# Fitting a nanobody to a RidA family protein

A protein surface that mixes charged side chains with small nonpolar ones poses a problem of balance. Covering exposed carbon is favorable, but a charge stripped of water needs a suitable partner in return. The target here, a RidA family protein from Actinomycetota, offered such a surface across a set of helices and loops, and the binder was a 120-residue nanobody (VHH).

Target sequence: MTTRQTVEAAGEWGPKVGYSRAVRVGQHVHVAGTTSPGEGLEAQTRGALAIALGALAELGGTPEDVVRTRLYLTDVTQWEAAARAHGEIFGEIRPATTLLEVSKLIDADLLVELEVEAILP

Starting nanobody: QVQLQESGGGLVQAGGSLRLSCAASGRNIRVNRMAWFRQTPGKEREFVAAIIMKVEMKLYADSVKGRLTISRGNAKNTVSLQMNVLKPDDTAVYYCAANILQGGRFNRYWGQGTQVTVSS

In silico complex, binder last:
């Protein structure tokens, strides 16, 4: 029987919104949209990746298991900054990646939100 | 061929410190990520910390943030875990793990583990 494992969202918003930081069912792990404070897009992307990969690690995954990343930017013309942070980790792993612009994120100071999906061995 | 060797475990009183080390060895290996996990009897292995070697990006479980620090060691393919303000709940066998590129594929390897015991 395949069990469902979760990593709890920080703070009070998990129960109020009804979401988990990450969910694992069988070999599949989905990490919820993740943001981080930081000065500028590159720092925010690096921080968000660290948080997302930490949640993946709690469920038994590694960066090498990541098959999909999605990066949602408030200003896609700055995409190279996000790409640098992403490439530091994934340059040889090369998951399927989507990078696009959105009109707003939930907090005005946020420049990026990202999702990570993995398939474990 | 690939071997991971942990060291530095032992007995320490609560509030004390220990430093664990792990070295990966083998021919024609490239270590991408090294990590520490821990396990108490009757429970599954628990992630503690990881480091992506090329960029030294450090990842921590929420339960250990602020007390444990992972870093690259001085020797090639070596990682350490500095453990401060230890609590009895930190008692476990600590395992080193590494994701290593060899022959075009990433494989995960585990050490044999080192016992950490924190007495009250």
């Amino acid at each position: 029987m395949t069990t469902r494992q979760t990593v709890e969202a920080a703070g009070e918003w998990g129960p109020k919104v009804g979401y988990s930081r990450a969910v694992r069912v069988g070999q599949h792990v989905h990490v919820a949209g993740t943001t981080s404070p930081g000065e500028g897009l590159e720092a925010q992307t690096r921080g968000a990746l660290a948080i997302a990969l930490g949640a993946l690690a709690e469920l038994g995954g590694t960066p090498e298991d990541v098959v999909r990343t999605r990066l949602y930017l408030t200003d896609v013309t700055q995409w190279e900054a996000a790409a640098r942070a992403h490439g530091e980790i994934f340059g040889e792993i090369r998951p399927a990646t989507t990078l696009l612009e959105v009109s707003k994120l939930i907090d005005a100071d946020l420049l990026v939100e990202l999702e990570v999906e993995a398939i474990l061995p | 061929q690939v071997q991971l060797q942990e060291s530095g475990g032992g007995l320490v009183q609560a509030g004390g410190s220990l430093r664990l080390s792990c070295a990966a060895s083998g021919r024609n290996i490239r270590v991408n990520r090294m990590a520490w996990f821990r396990q108490t009897p009757g429970k599954e292995r628990e992630f503690v910390a990881a480091i992506i070697m090329k960029v030294e990006m450090k990842l921590y479980a929420d339960s250990v943030k602020g007390r444990l620090t992972i870093s690259r060691g001085n020797a090639k393919n070596t990682v350490s875990l500095q453990m401060n303000v230890l609590k009895p709940d930190d008692t476990a066998v600590y395992y080193c793990a590494a994701n290593i590129l060899q022959g075009g594929r990433f494989n995960r390897y585990w050490g044999q583990g080192t016992q950490v015991t924190v007495s009250s």

Every structure and outcome below came from computation, and none was measured in an experiment. Residues are numbered sequentially along each chain, without an antibody numbering scheme. Each mutant was built from and compared with the template, meaning the best design up to that point. The first template was the starting nanobody, which had no reliably predicted position on the target.

## The binder's CDR loops

V55N, in CDR2, was predicted to destabilize the complex. It exchanged a branched hydrocarbon for a polar amide, but neither version could be placed reliably, so no contact accounted for the decline.

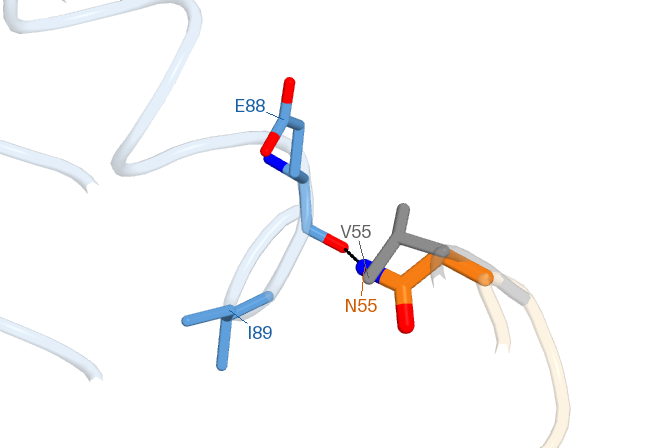
V55N near target E88 and I89, with the old side chain in gray, the new one in orange and target residues in blue. Dashes in these pictures mark polar contacts in a single prediction; the discussion ignores those that don't recur across predictions.

N99H, in CDR3, scored below the template. Histidine brought a larger, ring-shaped side chain, and the binding mode remained unresolved.

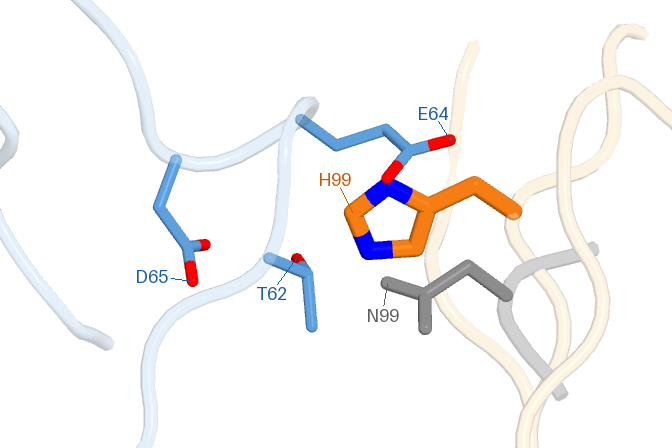
N99H with target T62, E64 and D65.

Combining R33M in CDR1 with N99H and R108E in CDR3 reduced predicted binding. The mutant gave up two positive charges and added a negative one, plausibly a poor trade against an acidic target. With its placement uncertain, however, no single mutation could be blamed.

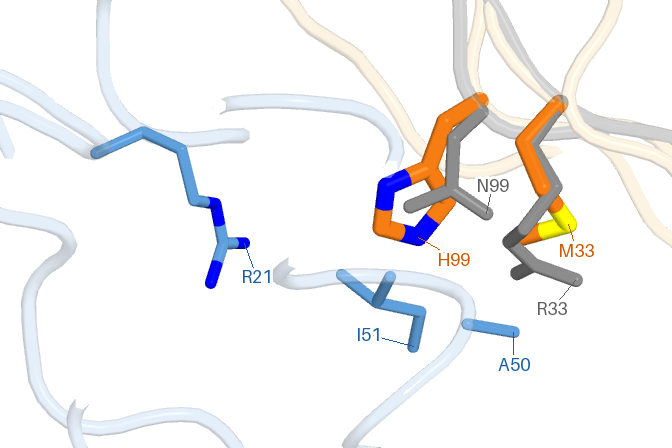
R33M and N99H with target R21, A50 and I51, the old binder laid onto the new pose.

The mutant carrying I52F in CDR2 and F106K and R108L in CDR3 was expected to be a weaker binder. Both loops changed in bulk and CDR3 had its charge moved, yet no dependable interface emerged to separate these effects.

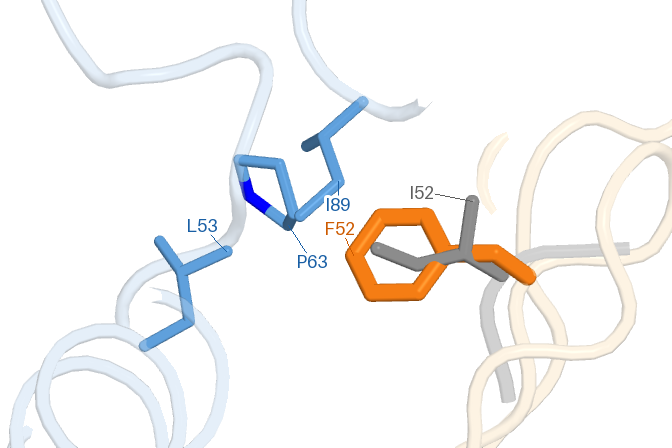
I52F with target L53, P63 and I89.

N32D, in CDR1, lowered predicted binding. Aspartate keeps roughly the shape of asparagine while adding a negative charge. Repulsion from the target's acidic groups was a possible cause, though the model was too uncertain to show it.

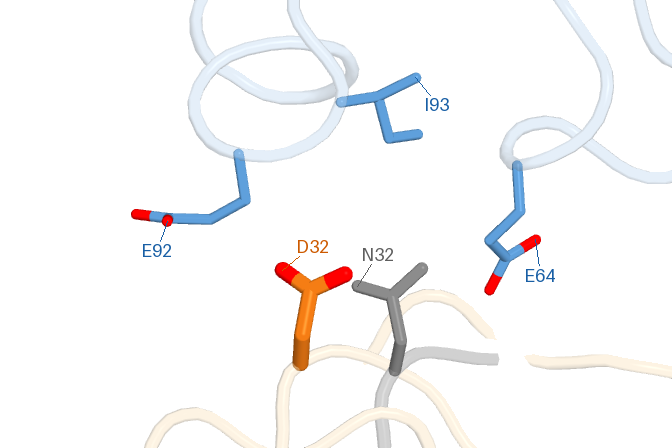
N32D with target E64, E92 and I93.

R30M and R33K in CDR1, together with L59I in CDR2, scored below the template. This mutant removed one charge and reshaped two other side chains. It also failed to settle on the target, leaving the result unexplained.

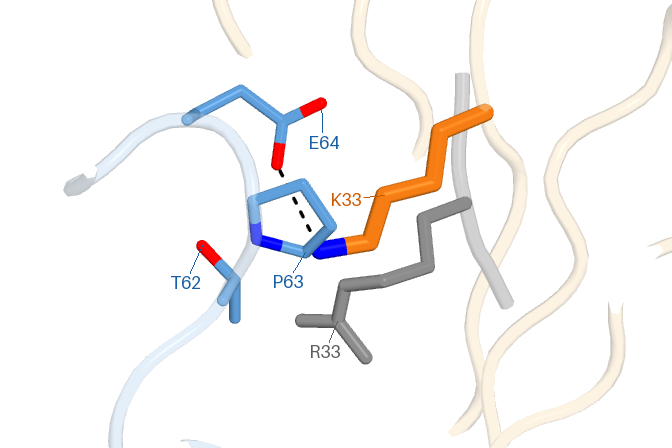
R33K with target T62, P63 and E64.

R30G left predicted binding essentially unchanged, and the starting nanobody remained the template. Losing a whole CDR1 arginine had little apparent cost, but a comparison between two poorly placed designs said little about its value in a formed interface.

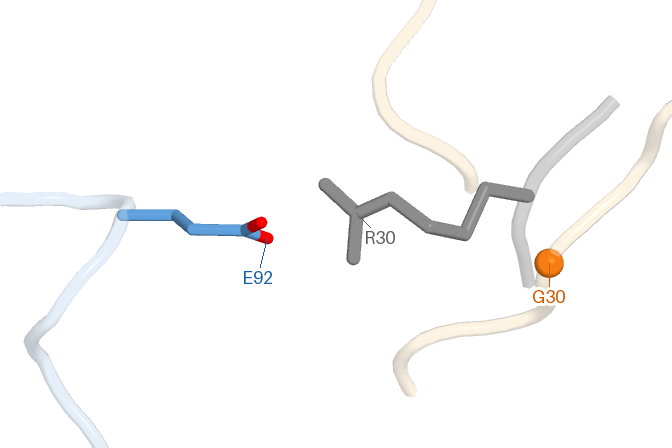
R30G with target E92.

N99A was predicted to stabilize the complex and became the new template. The nanobody now took up a well-defined position, with its A99 resting against target E64. Since histidine had done worse than asparagine, a small side chain may have let CDR3 sit closer to the target.

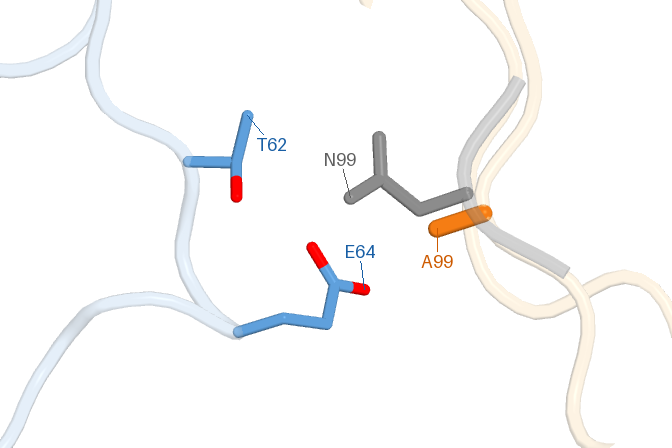
N99A with target T62 and E64.

## The helical face and its acidic edge

I52N, in CDR2, sharply reduced predicted binding. The binder's I52 had lain against target I89, and with asparagine the model lost its defined binding mode. An amide was probably a poor substitute in this nonpolar contact, where the isoleucine opposite could offer it no hydrogen bond through its side chain.

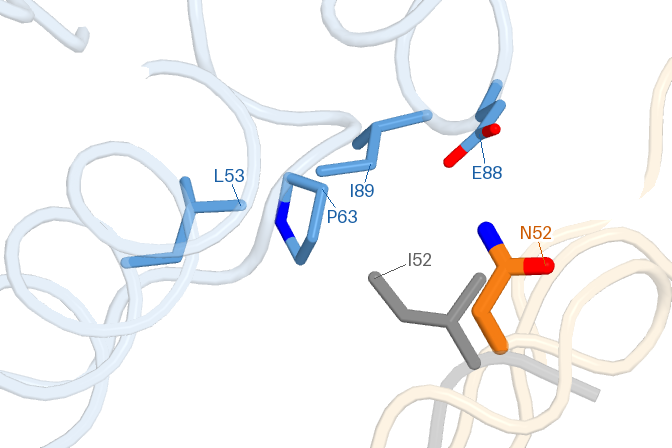
I52N with target L53, P63, E88 and I89.

R33G scored about level with the template and was not kept. The binder's R33 had leaned on target T62 and P63 and formed a salt bridge with target E64, whereas glycine made no lasting contact. Elsewhere, binder N32 gained contact with target E64 and binder I52 with target P63. These may have compensated, and the salt bridge itself appeared dispensable.

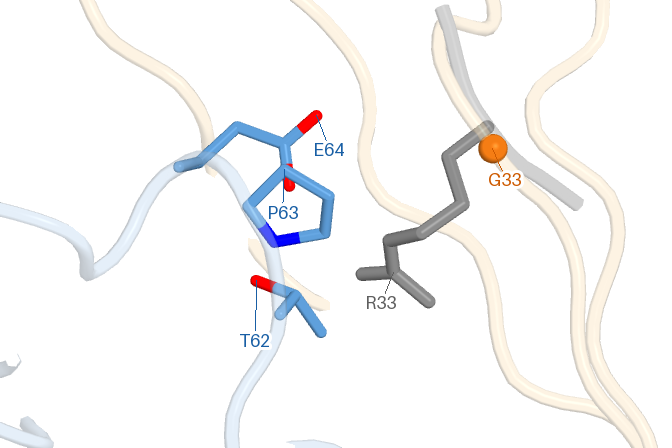
R33G with target T62, P63 and E64.

M57E, in CDR2, was predicted to destabilize the complex severely. The binder's methionine had covered target A50 and I89, while the glutamate mutant could not be placed with confidence. Bringing a carboxylate against these nonpolar side chains probably cost hydration and returned little.

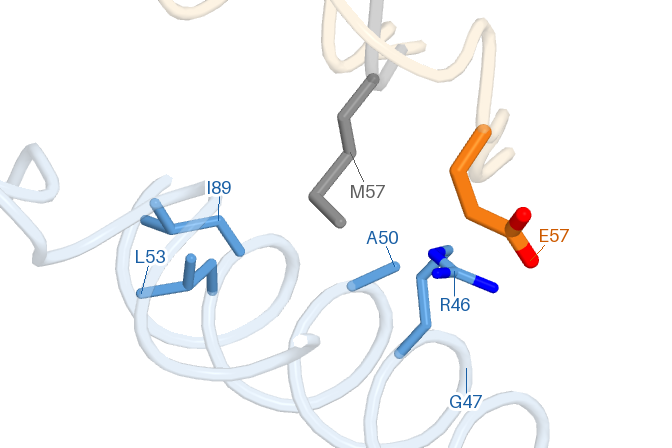
M57E with target R46, G47, A50, L53 and I89.

With R108L, in CDR3, the nanobody was expected to be a much weaker binder. The binder's R108 had formed a salt bridge with target D65 and touched target P121, and the defined pose vanished without it. Leucine could supply neither the charge nor the reach, which suggested that this ion pair helped hold CDR3 in place.

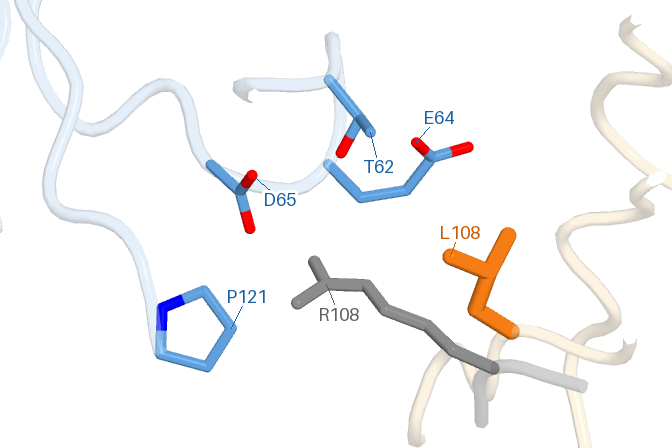
R108L with target T62, E64, D65 and P121.

M57L scored far below the template. Leucine kept the position nonpolar, yet the contacts with target A50 and I89 gave way to an unresolved pose, as they had with glutamate. Hydrophobicity alone was therefore not enough. Methionine's unbranched, flexible chain may have fitted a space that branched leucine could not.

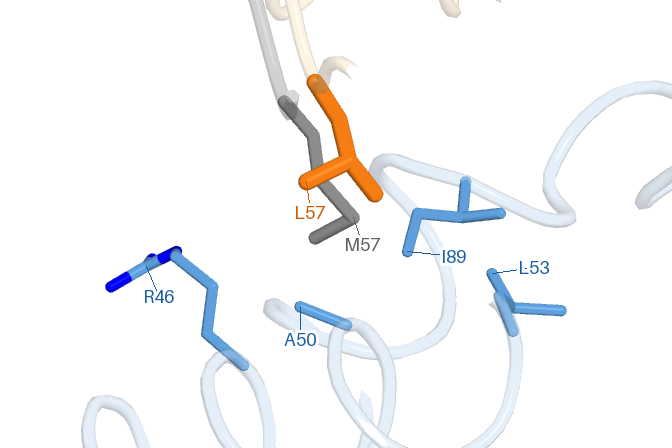
M57L with target R46, A50, L53 and I89.

R33K, L59G and A99S, one in each CDR, together greatly reduced predicted binding. In the template, binder R33 had engaged target T62, P63 and E64, binder L59 had covered target A50 and L53, and binder A99 had met target E64. The mutant had no reliable placement. Removing the leucine's nonpolar surface was one plausible cause, but the three effects could not be separated.

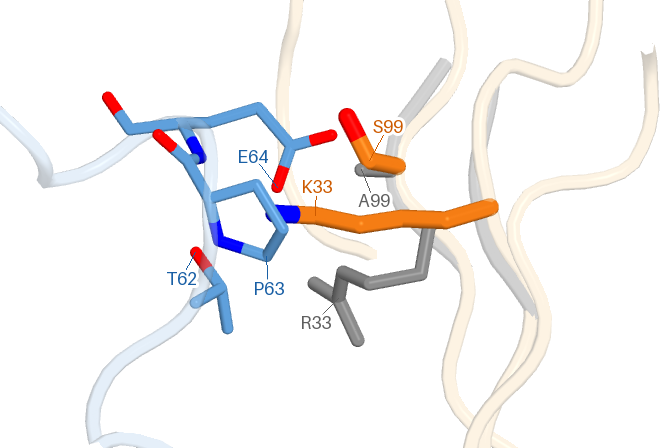
R33K and A99S with target T62, P63 and E64, the mutant laid onto the earlier design's pose.

## The target surface around P63

R33Y, in CDR1, was predicted to stabilize the complex substantially, and it joined N99A in the template. Tyrosine kept the arginine's contacts with target T62 and P63 but gave up the salt bridge to target E64. Binder I52 gained contact with target P63, and binder R108 formed a hydrogen bond to the backbone of target G60, while binder F106 lost touch with target E92 and I93. Aromatic rings often sit well against proline, so the flat tyrosine probably suited this spot better than a flexible charged chain. Glycine had also brought I52 onto P63 without a net gain, which further pointed to the ring.

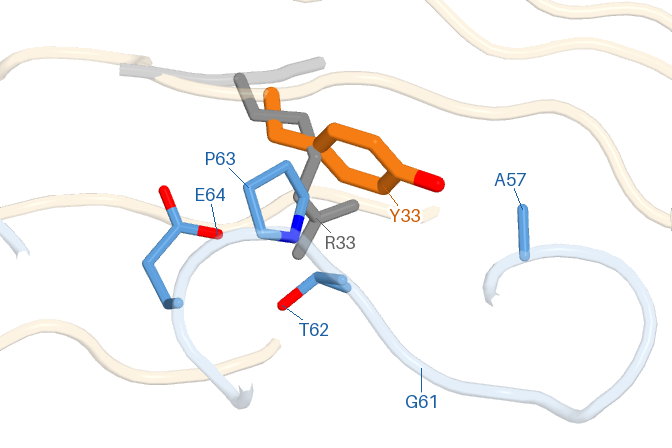
R33Y with target A57, G61, T62, P63 and E64.

I52V gave a mutant expected to be a weaker binder. The binder's isoleucine had fitted against target P63 and I89, but valine, one carbon shorter, only grazed them. Binder M57 also lost its contact with target R46. Together with the larger loss for asparagine, this suggested that position 52 needed both nonpolar character and enough length.

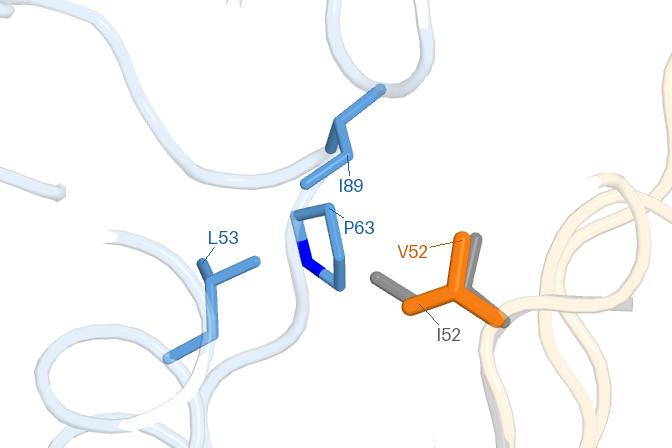
I52V with target L53, P63 and I89.

Y33K cut predicted binding drastically. The binder's tyrosine had rested on target T62 and P63, and with lysine the pose was no longer well defined. Loss of the ring probably contributed, and a positive charge did not make up for it. The contacts did not explain why arginine and even glycine had supported a defined pose in the earlier template while lysine failed here.

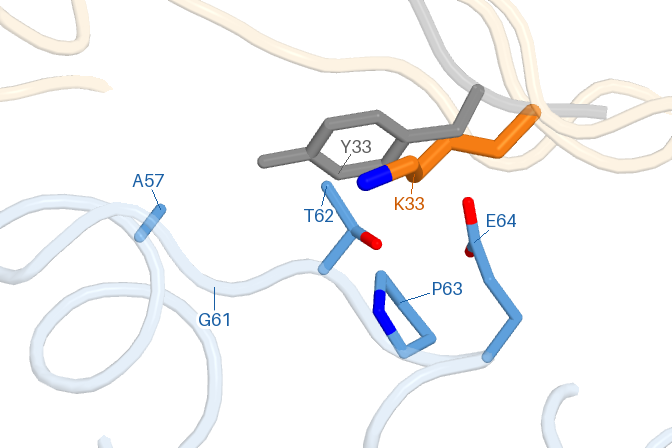
Y33K with target A57, G61, T62, P63 and E64.

E56G in CDR2, with Q102I and F106N in CDR3, improved predicted binding, and all three were kept. Binder positions 56 and 102 had no persistent target contact before or after, and N106 lay against target E64 as F106 had. Removing a negative charge or altering loop flexibility might have helped. The contacts offered no clear explanation, and none of these mutations was tried alone.

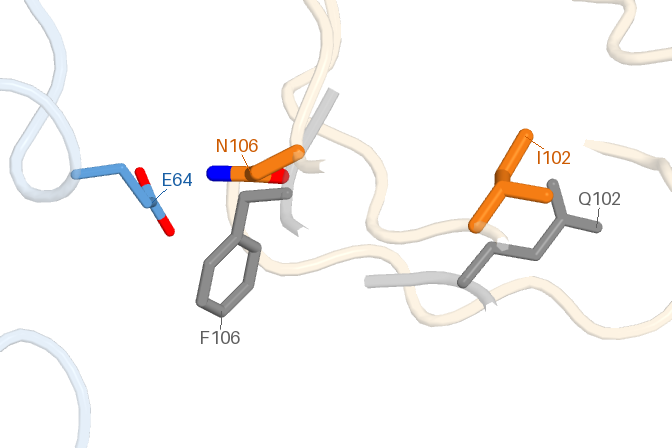
F106N and Q102I with target E64.

## The assembled interface

That last mutant was the best design overall. It carried R33Y, E56G, N99A, Q102I and F106N, scored far above the starting nanobody and had a confidently predicted interface.

Final nanobody: QVQLQESGGGLVQAGGSLRLSCAASGRNIRVNYMAWFRQTPGKEREFVAAIIMKVGMKLYADSVKGRLTISRGNAKNTVSLQMNVLKPDDTAVYYCAAAILIGGRNNRYWGQGTQVTVSS

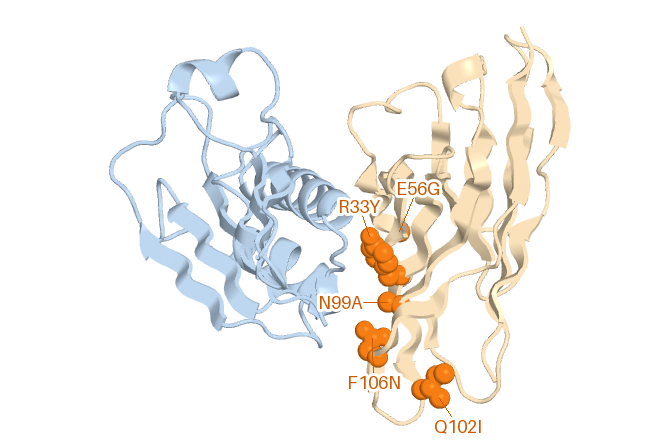
The whole final complex, with the target in pale blue, the binder in pale orange and side chains that differ from the start as orange spheres.

On the target's helical face, the predictions favored closely fitted nonpolar side chains from CDR2. Binder I52 spanned target P63 and I89, and binder M57 reached target R46, A50 and I89. Both positions were particular about shape, since even valine at 52 and leucine at 57 reduced predicted binding. Binder L59 covered target A50 and L53, binder V55 met target E88, and framework F47 of the binder lay on target A57 and E58, although none of these was tested alone in a defined interface.

Over target T62 and P63, the predictions favored an aromatic tyrosine at binder position 33. Near the acidic edge, they favored arginine at binder position 108, which paired with target D65 and hydrogen-bonded to the backbone of target G60. Binder R30 formed a salt bridge with target E92 and binder N106 touched target E64, but their individual worth remained uncertain. A small alanine was preferred at binder position 99, even though it was not among the final contacts.

The changes to avoid, by these predictions, were polar or shorter side chains at binder position 52, charged or branched replacements at 57, lysine at 33, added bulk at 99 and loss of the arginine at 108. The modelled surface favored snug nonpolar contact across its middle, with positive charge placed selectively at its edge.